Scientist: The target is the transcriptional regulator TetR C-terminal Proteobacteria type domain-containing protein.

Target sequence: MAVSLREDRTGGSVDHFLALLQDRLPLWLSILHDLSHHIGRGCVSDNLLPIAQAGIDYYVDVQSAALPAFTSPNVTVRFREAIRDNGLGPPTETAPLAAYLAAEQRLGRIRADVDPEASARLLIAGCFHRAYIEMFVGADAGPTRAASAVEIVRELRLEPVTSPVA

Starting minibinder: MFDDDDDDDDEVLREYERFFGVFLAALVDAFGGDPALRRKAERVLRDSMRALRRLLRRRRRRR

A model of the two together, with the target as the first chain:
Amino acid sequence: MAVSLREDRTGGSVDHFLALLQDRLPLWLSILHDLSHHIGRGCVSDNLLPIAQAGIDYYVDVQSAALPAFTSPNVTVRFREAIRDNGLGPPTETAPLAAYLAAEQRLGRIRADVDPEASARLLIAGCFHRAYIEMFVGADAGPTRAASAVEIVRELRLEPVTSPVA
Amino acid sequence: MFDDDDDDDDEVLREYERFFGVFLAALVDAFGGDPALRRKAERVLRDSMRALRRLLRRRRRRR
């Protein structure tokens, strides 16, 4: 029975991680792909706010489940190497988001000097970082997820500046 | 094109399969290529693709 407890800790953690991904990843990606329906509608910041909120929520779930599954540094290194050897980047989340930003930019709703690909990566990185911090210091130690989502979108500085008063 | 919506969903699902398939294969490899884990990862991929297809169709039919 003691061996079962240790196996549960290792095998159960990977099983839990896979089950969480099976449940959460399709939902997250469907939300990202739905963003295309908002091109040219509302304001860009308002359209992105629910995306940033959903991204933080997704990464909190996924990172919390991943930590117990990746308990060995050797597993983490092997996983990273395997990802690299198979030519996988993180395009799945960034691609639909970058496509949305590029479309809004073509419509003049985002500043012409913005890089849509880089902005998509920054939004995702902000969500990932907020979730990462929560894992180590708890949900109550800093800004709420909602406050962080607002900050992330605001600091992308995407919308054109209205007529300056110089 | 008559089936533009189906083609869009198929492209999304193809991208998903490529990304998540590679991710799951990398995970299985990181755990030593465990055959039981590989079988579970294959089930997870199939079931999650089915779920994603449903979600994409539901968003199209919300009108």

All structures and binding effects here are computed predictions, not experimental findings.

What do the binder mutations Tyr16Phe, Phe19Trp and Val22Gly do in the first trial?

Colleague: Together they rank better, and this design becomes the incumbent. Phe16 keeps target Leu25 and Leu29, suggesting the hydroxyl is dispensable there. The larger Trp19 trades target Leu88 for Pro91 while retaining Thr92, and Gly22 gives up most of valine's contact.

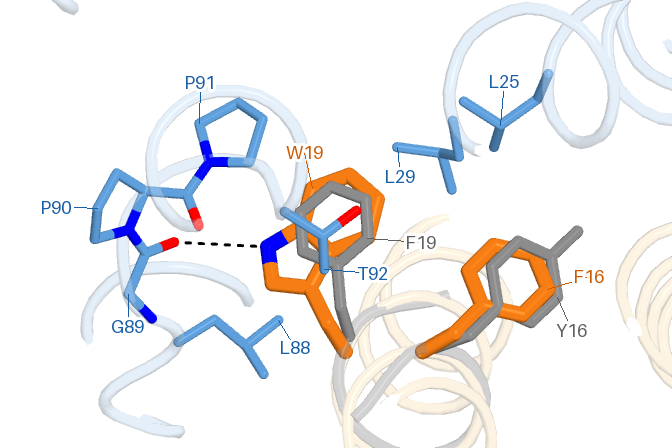
Phe19Trp and Tyr16Phe near target Leu25, Leu29, Pro91 and Thr92, with old side chains gray, new ones orange and target residues blue. These views use one predicted model apiece and draw its polar contacts as dashes; the text counts only contacts that most of the models share.

Scientist: What about Asp8Glu, Val12Phe, Leu55His and Arg59Ala?

Colleague: They are predicted to stabilize the complex, and all carry forward. Phe12 reaches target Leu29 as well as His33, perhaps outweighing Arg59's lost hydrogen bond to target Ser30. His55 keeps leucine's partners.

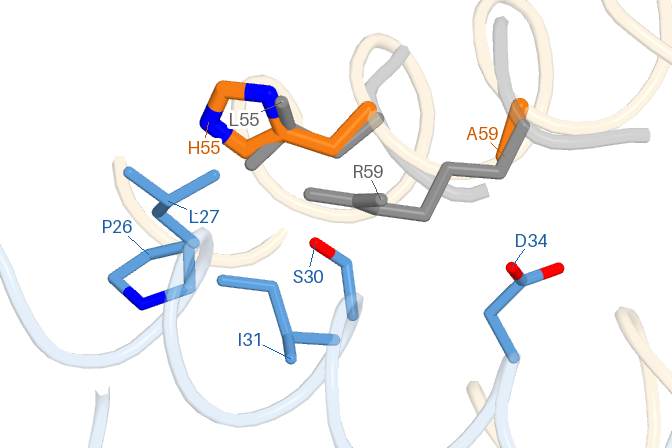
Leu55His and Arg59Ala near target Pro26, Ser30 and Asp34.

Scientist: And Leu27Phe, Phe31His and His55Leu?

Colleague: The set is predicted to be neutral, so the incumbent stays. Phe27 gains target Phe17 and Ala69 but loses Phe79, while His31 hydrogen-bonds to the target's Ala69 backbone. Gains and losses may cancel.

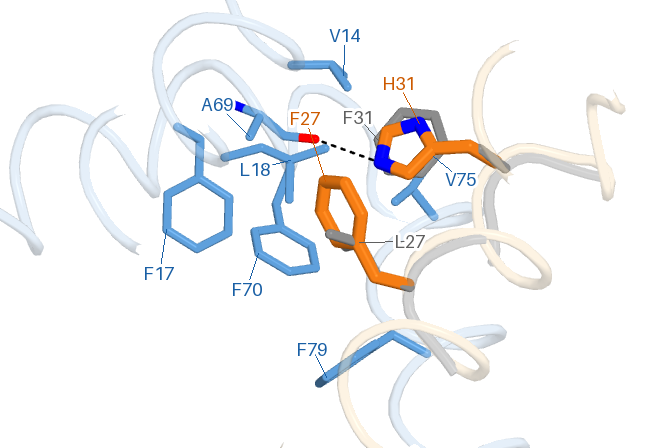
Leu27Phe and Phe31His among target Val14, Phe17, Ala69 and Phe79.

Scientist: How do Leu27Glu, Phe31Leu, Asp47Pro and Arg63Ile fare?

Colleague: They rank far worse, and the binder cannot be placed reliably. Plausibly, glutamate's charge suits the greasy patch around target Leu18, Phe70 and Phe79 poorly, and proline disrupts the binder's second helix.

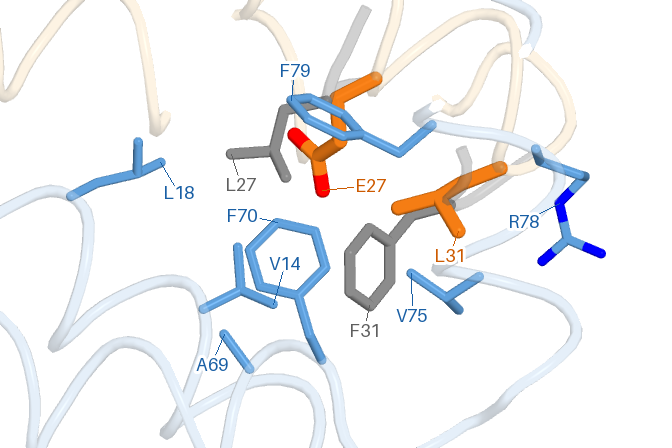
Leu27Glu and Phe31Leu, overlaid on the incumbent's pose, near target Val14, Phe70 and Phe79.

Scientist: What happens with Trp19Tyr, Val44Tyr and Leu52Thr?

Colleague: The predicted effect is strongly negative. No dependable binding arrangement emerges, so contacts cannot explain it. The mutations replace side chains that rest against target Pro91 and Pro26, and add bulk near Leu18.

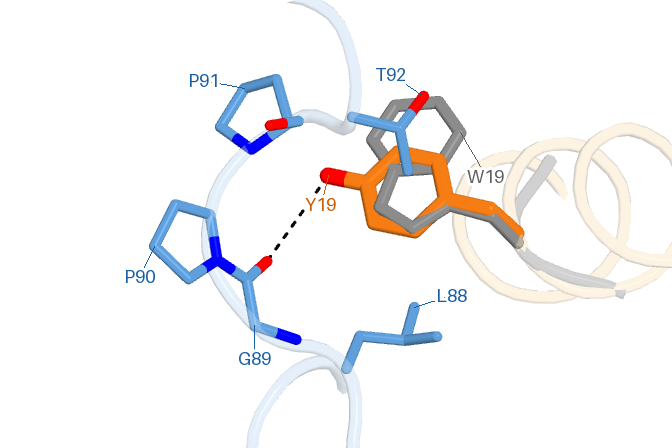
Trp19Tyr beside the target loop from Leu88 to Thr92.

Scientist: And Phe20Ile with Val44Leu?

Colleague: That pair is expected to reduce affinity sharply. Phe20 lies against target Leu21 and Leu25, whereas isoleucine only grazes Leu25. Leu44 gains contact with target Leu18 and Gln22, but binder Lys40 leaves Leu18. Either mutation could be responsible.

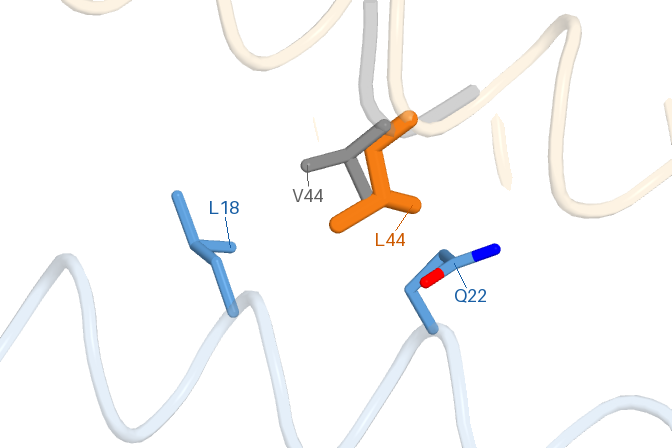
Val44Leu beside target Leu18 and Gln22.

Scientist: What of Glu8His, Asp9Gln and His55Trp?

Colleague: This trial ranks worse. Gln9 still touches target His33 but lacks aspartate's hydrogen bond, a possible cost. Trp55 finds no new partners despite its size.

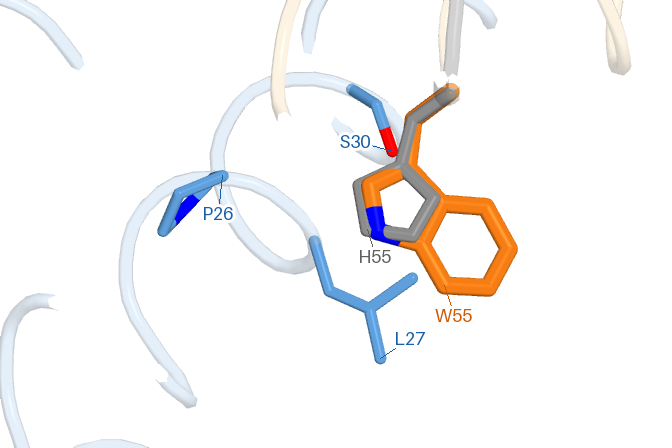
His55Trp against target Pro26, Leu27 and Ser30.

Scientist: How about Phe23Trp and His55Ser?

Colleague: They are predicted to be deleterious. Trp23 adds target Leu21, but binder Leu27 loses target Leu18, perhaps through crowding. Ser55 appears too short to cover target Pro26 and Leu27.

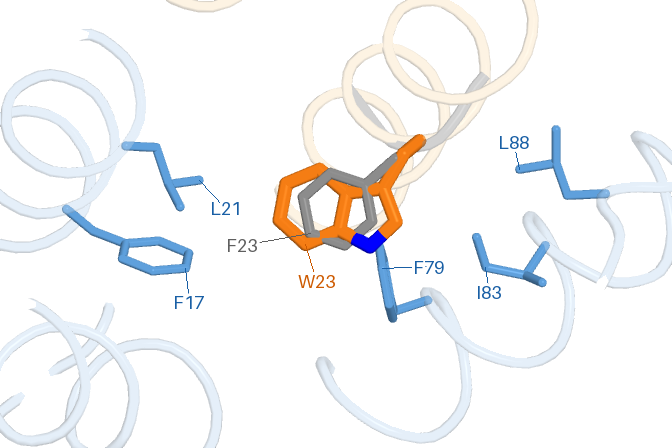
Phe23Trp among target Phe17, Leu21 and Phe79.

Scientist: Next come Leu24Lys, Ala30Gly, Ala51Ser and Leu56Tyr.

Colleague: These are predicted to destabilize the complex greatly. Tyr56 gains a hydrogen bond to target Asp34, but Gly30 only brushes target Arg78 and Phe79, and Ser51 loses target Pro26. The alanines may supply both close packing and helix stability.

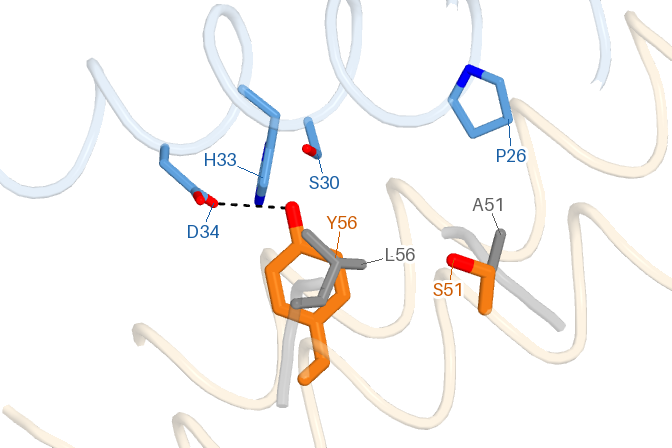
Leu56Tyr and Ala51Ser near target Pro26, His33 and Asp34.

Scientist: What does Leu37Ile with Val44Leu give?

Colleague: It ranks far worse. Ile37 loses target Val14, and binder Phe20 and Phe23 each shed packing. Leu44 again meets target Leu18 as binder Lys40 leaves it, so its bulk may displace neighbours.

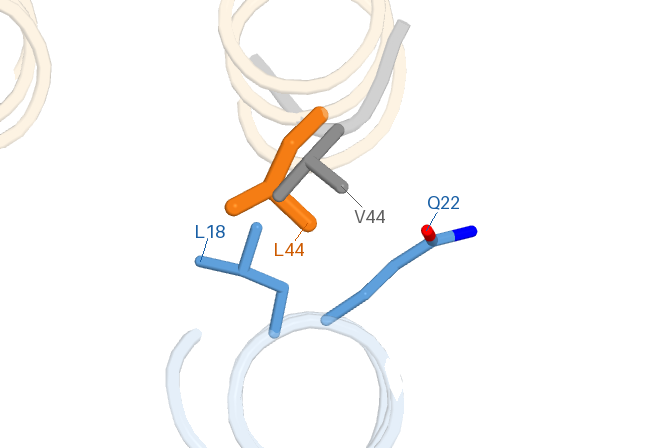
Val44Leu with target Leu18 and Gln22.

Scientist: And Lys40Leu with Asp47Asn?

Colleague: The pair is expected to enhance affinity, and both join the incumbent. Leu40 keeps target Asp15 and Leu18, probably offering the latter a better nonpolar partner. Asn47 adds a hydrogen bond to target Gln22, amide to amide, and binder Phe23 regains target Leu21.

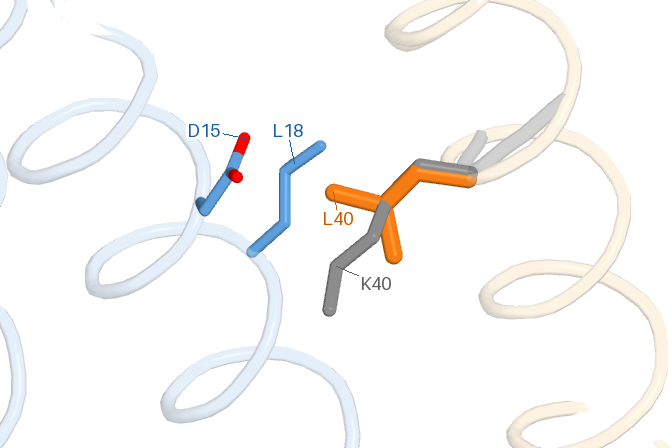
Lys40Leu beside target Asp15 and Leu18.

Scientist: What follows from Glu8Ser, Leu37Asp and Arg63Ser?

Colleague: The predicted effect is negative. Asp37 exchanges packing against target Val14 for a salt bridge with Arg9, but sits near the like-charged Asp15. Ser63 loses arginine's salt bridge to target Asp34 and hydrogen bond to His37.

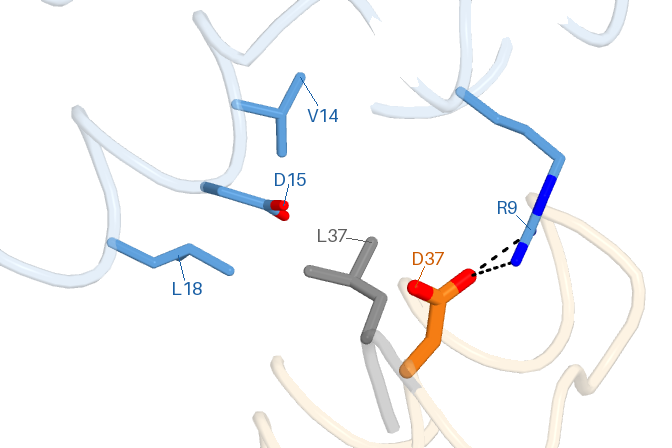
Leu37Asp near target Arg9, Val14 and Asp15.

Scientist: How do Glu8Ile, Phe16Tyr, Leu27Tyr and Ser48Thr compare?

Colleague: They rank far worse. Tyr27 gains target Val14 and Phe17 but loses Phe70, and binder Phe23 and Ala26 lose packing. Since phenylalanine at 27 appears in a neutral set, the hydroxyl may be unwelcome, though nothing isolates it.

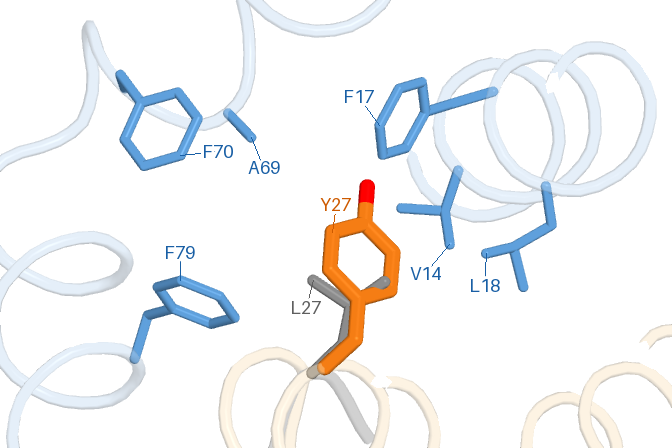
Leu27Tyr among target Phe17, Leu18, Phe70 and Phe79.

Scientist: And Glu8Ala with Phe12Leu?

Colleague: The ranking is essentially unchanged, and the incumbent stays. Leu12 holds target His33 without reaching Leu29, and position 8 only skims the target either way. The ring at 12 thus seems optional.

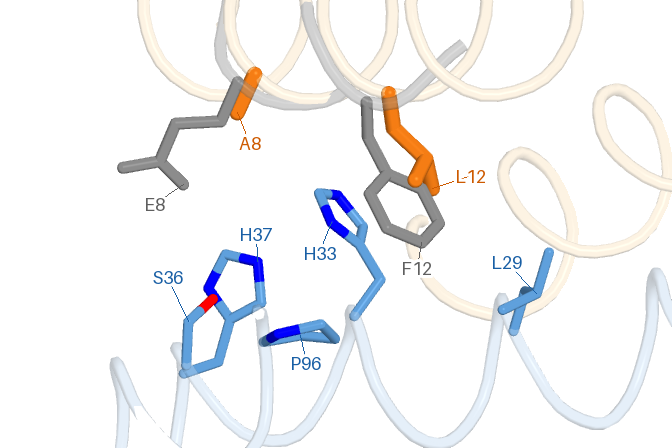
Phe12Leu and Glu8Ala near target Leu29, His33 and His37.

Scientist: What about Leu27Trp, Ala30Glu and Arg43His?

Colleague: They are predicted to be strongly deleterious. Trp27 loses target Leu18 and Phe70, suggesting it is too large. Glu30 leaves target Phe79 and approaches Glu81, where the charges may repel.

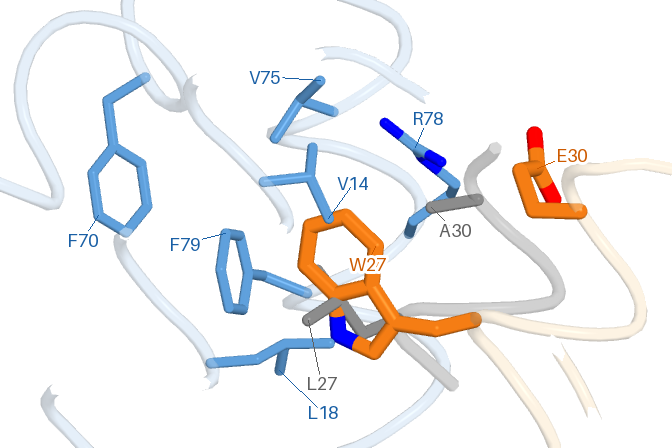
Leu27Trp and Ala30Glu near target Phe70, Arg78 and Phe79.

Scientist: Then Phe16Ser, Ala26Lys, Ala30Leu and Leu37Ile?

Colleague: These are expected to reduce affinity greatly. Ser16 trades target Leu25 and Leu29 for a hydrogen bond to Thr92. Lys26 and Leu30 both lose target Phe79, and Ile37 loses target Val14. The widespread loss of nonpolar contact is a likely cause.

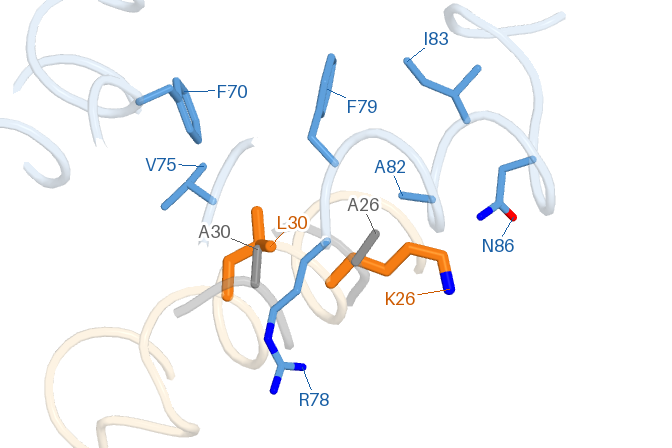
Ala30Leu and Ala26Lys facing target Arg78, Phe79, Ala82 and Ile83.

Scientist: And Asp9Thr, Ala30Val and Ser48Thr?

Colleague: This trial ranks worse. Thr9 preserves the hydrogen bond to target His33, and Thr48 meets target Pro26. However, Val30 loses target Phe79, and binder Ala26 loses target Phe79 and Ile83, as though valine props the helices apart.

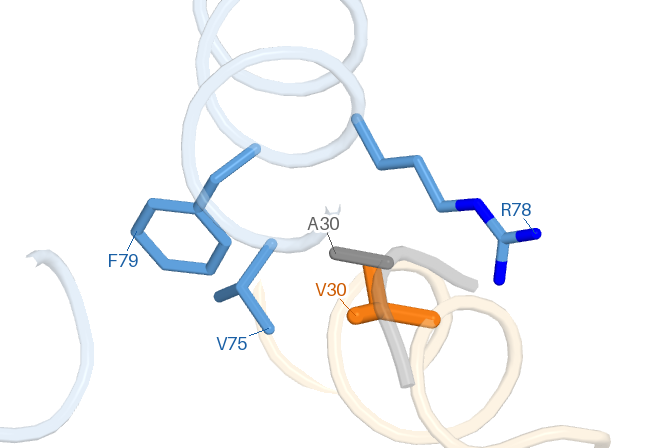
Ala30Val beside target Val75, Arg78 and Phe79.

Scientist: Which design is best overall?

Colleague: The incumbent from trial 11, which ranks far better than the start and has a confidently predicted interface. It carries Asp8Glu, Val12Phe, Tyr16Phe, Phe19Trp, Val22Gly, Lys40Leu, Asp47Asn, Leu55His and Arg59Ala.

Final sequence: MFDDDDDEDDEFLREFERWFGGFLAALVDAFGGDPALRRLAERVLRNSMRALRRHLRRARRRR

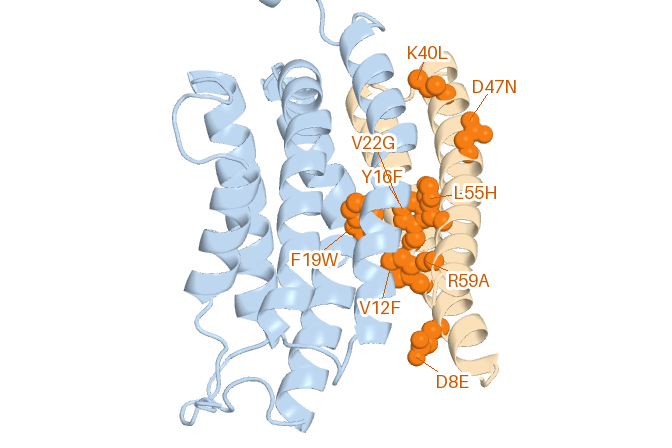
The final complex, with the target pale blue, the binder pale orange and side chains that differ from the start as orange spheres.

Scientist: So what does this target want from a binder?

Colleague: The mutations come in groups, so individual preferences are inferences. On the binder's first helix, the predictions favor a hydrophobic face: Phe16, Phe20 and Phe23 along target Leu29, Leu25, Leu21 and Phe17, Trp19 against target Pro91, and leucine or phenylalanine at 12 and 27. Small alanines at 26 and 30 fit closely against target Phe79.

On the second helix, they favor Leu37, Leu40 and a compact Val44 over target Val14 and Leu18, with Ala51 and histidine or leucine at 55 against target Pro26. Polar links complete the interface: binder Asp9 to target His33, binder Asn47 to target Gln22, and binder Arg63 to target Asp34 and His37.

The predictions disfavor replacing those alanines, enlarging Val44, trimming Phe16 or Phe20, swapping Leu37 for isoleucine or aspartate, and putting glutamate, tyrosine or tryptophan at 27. They also disfavor designs that gain a polar bond while giving up hydrophobic packing.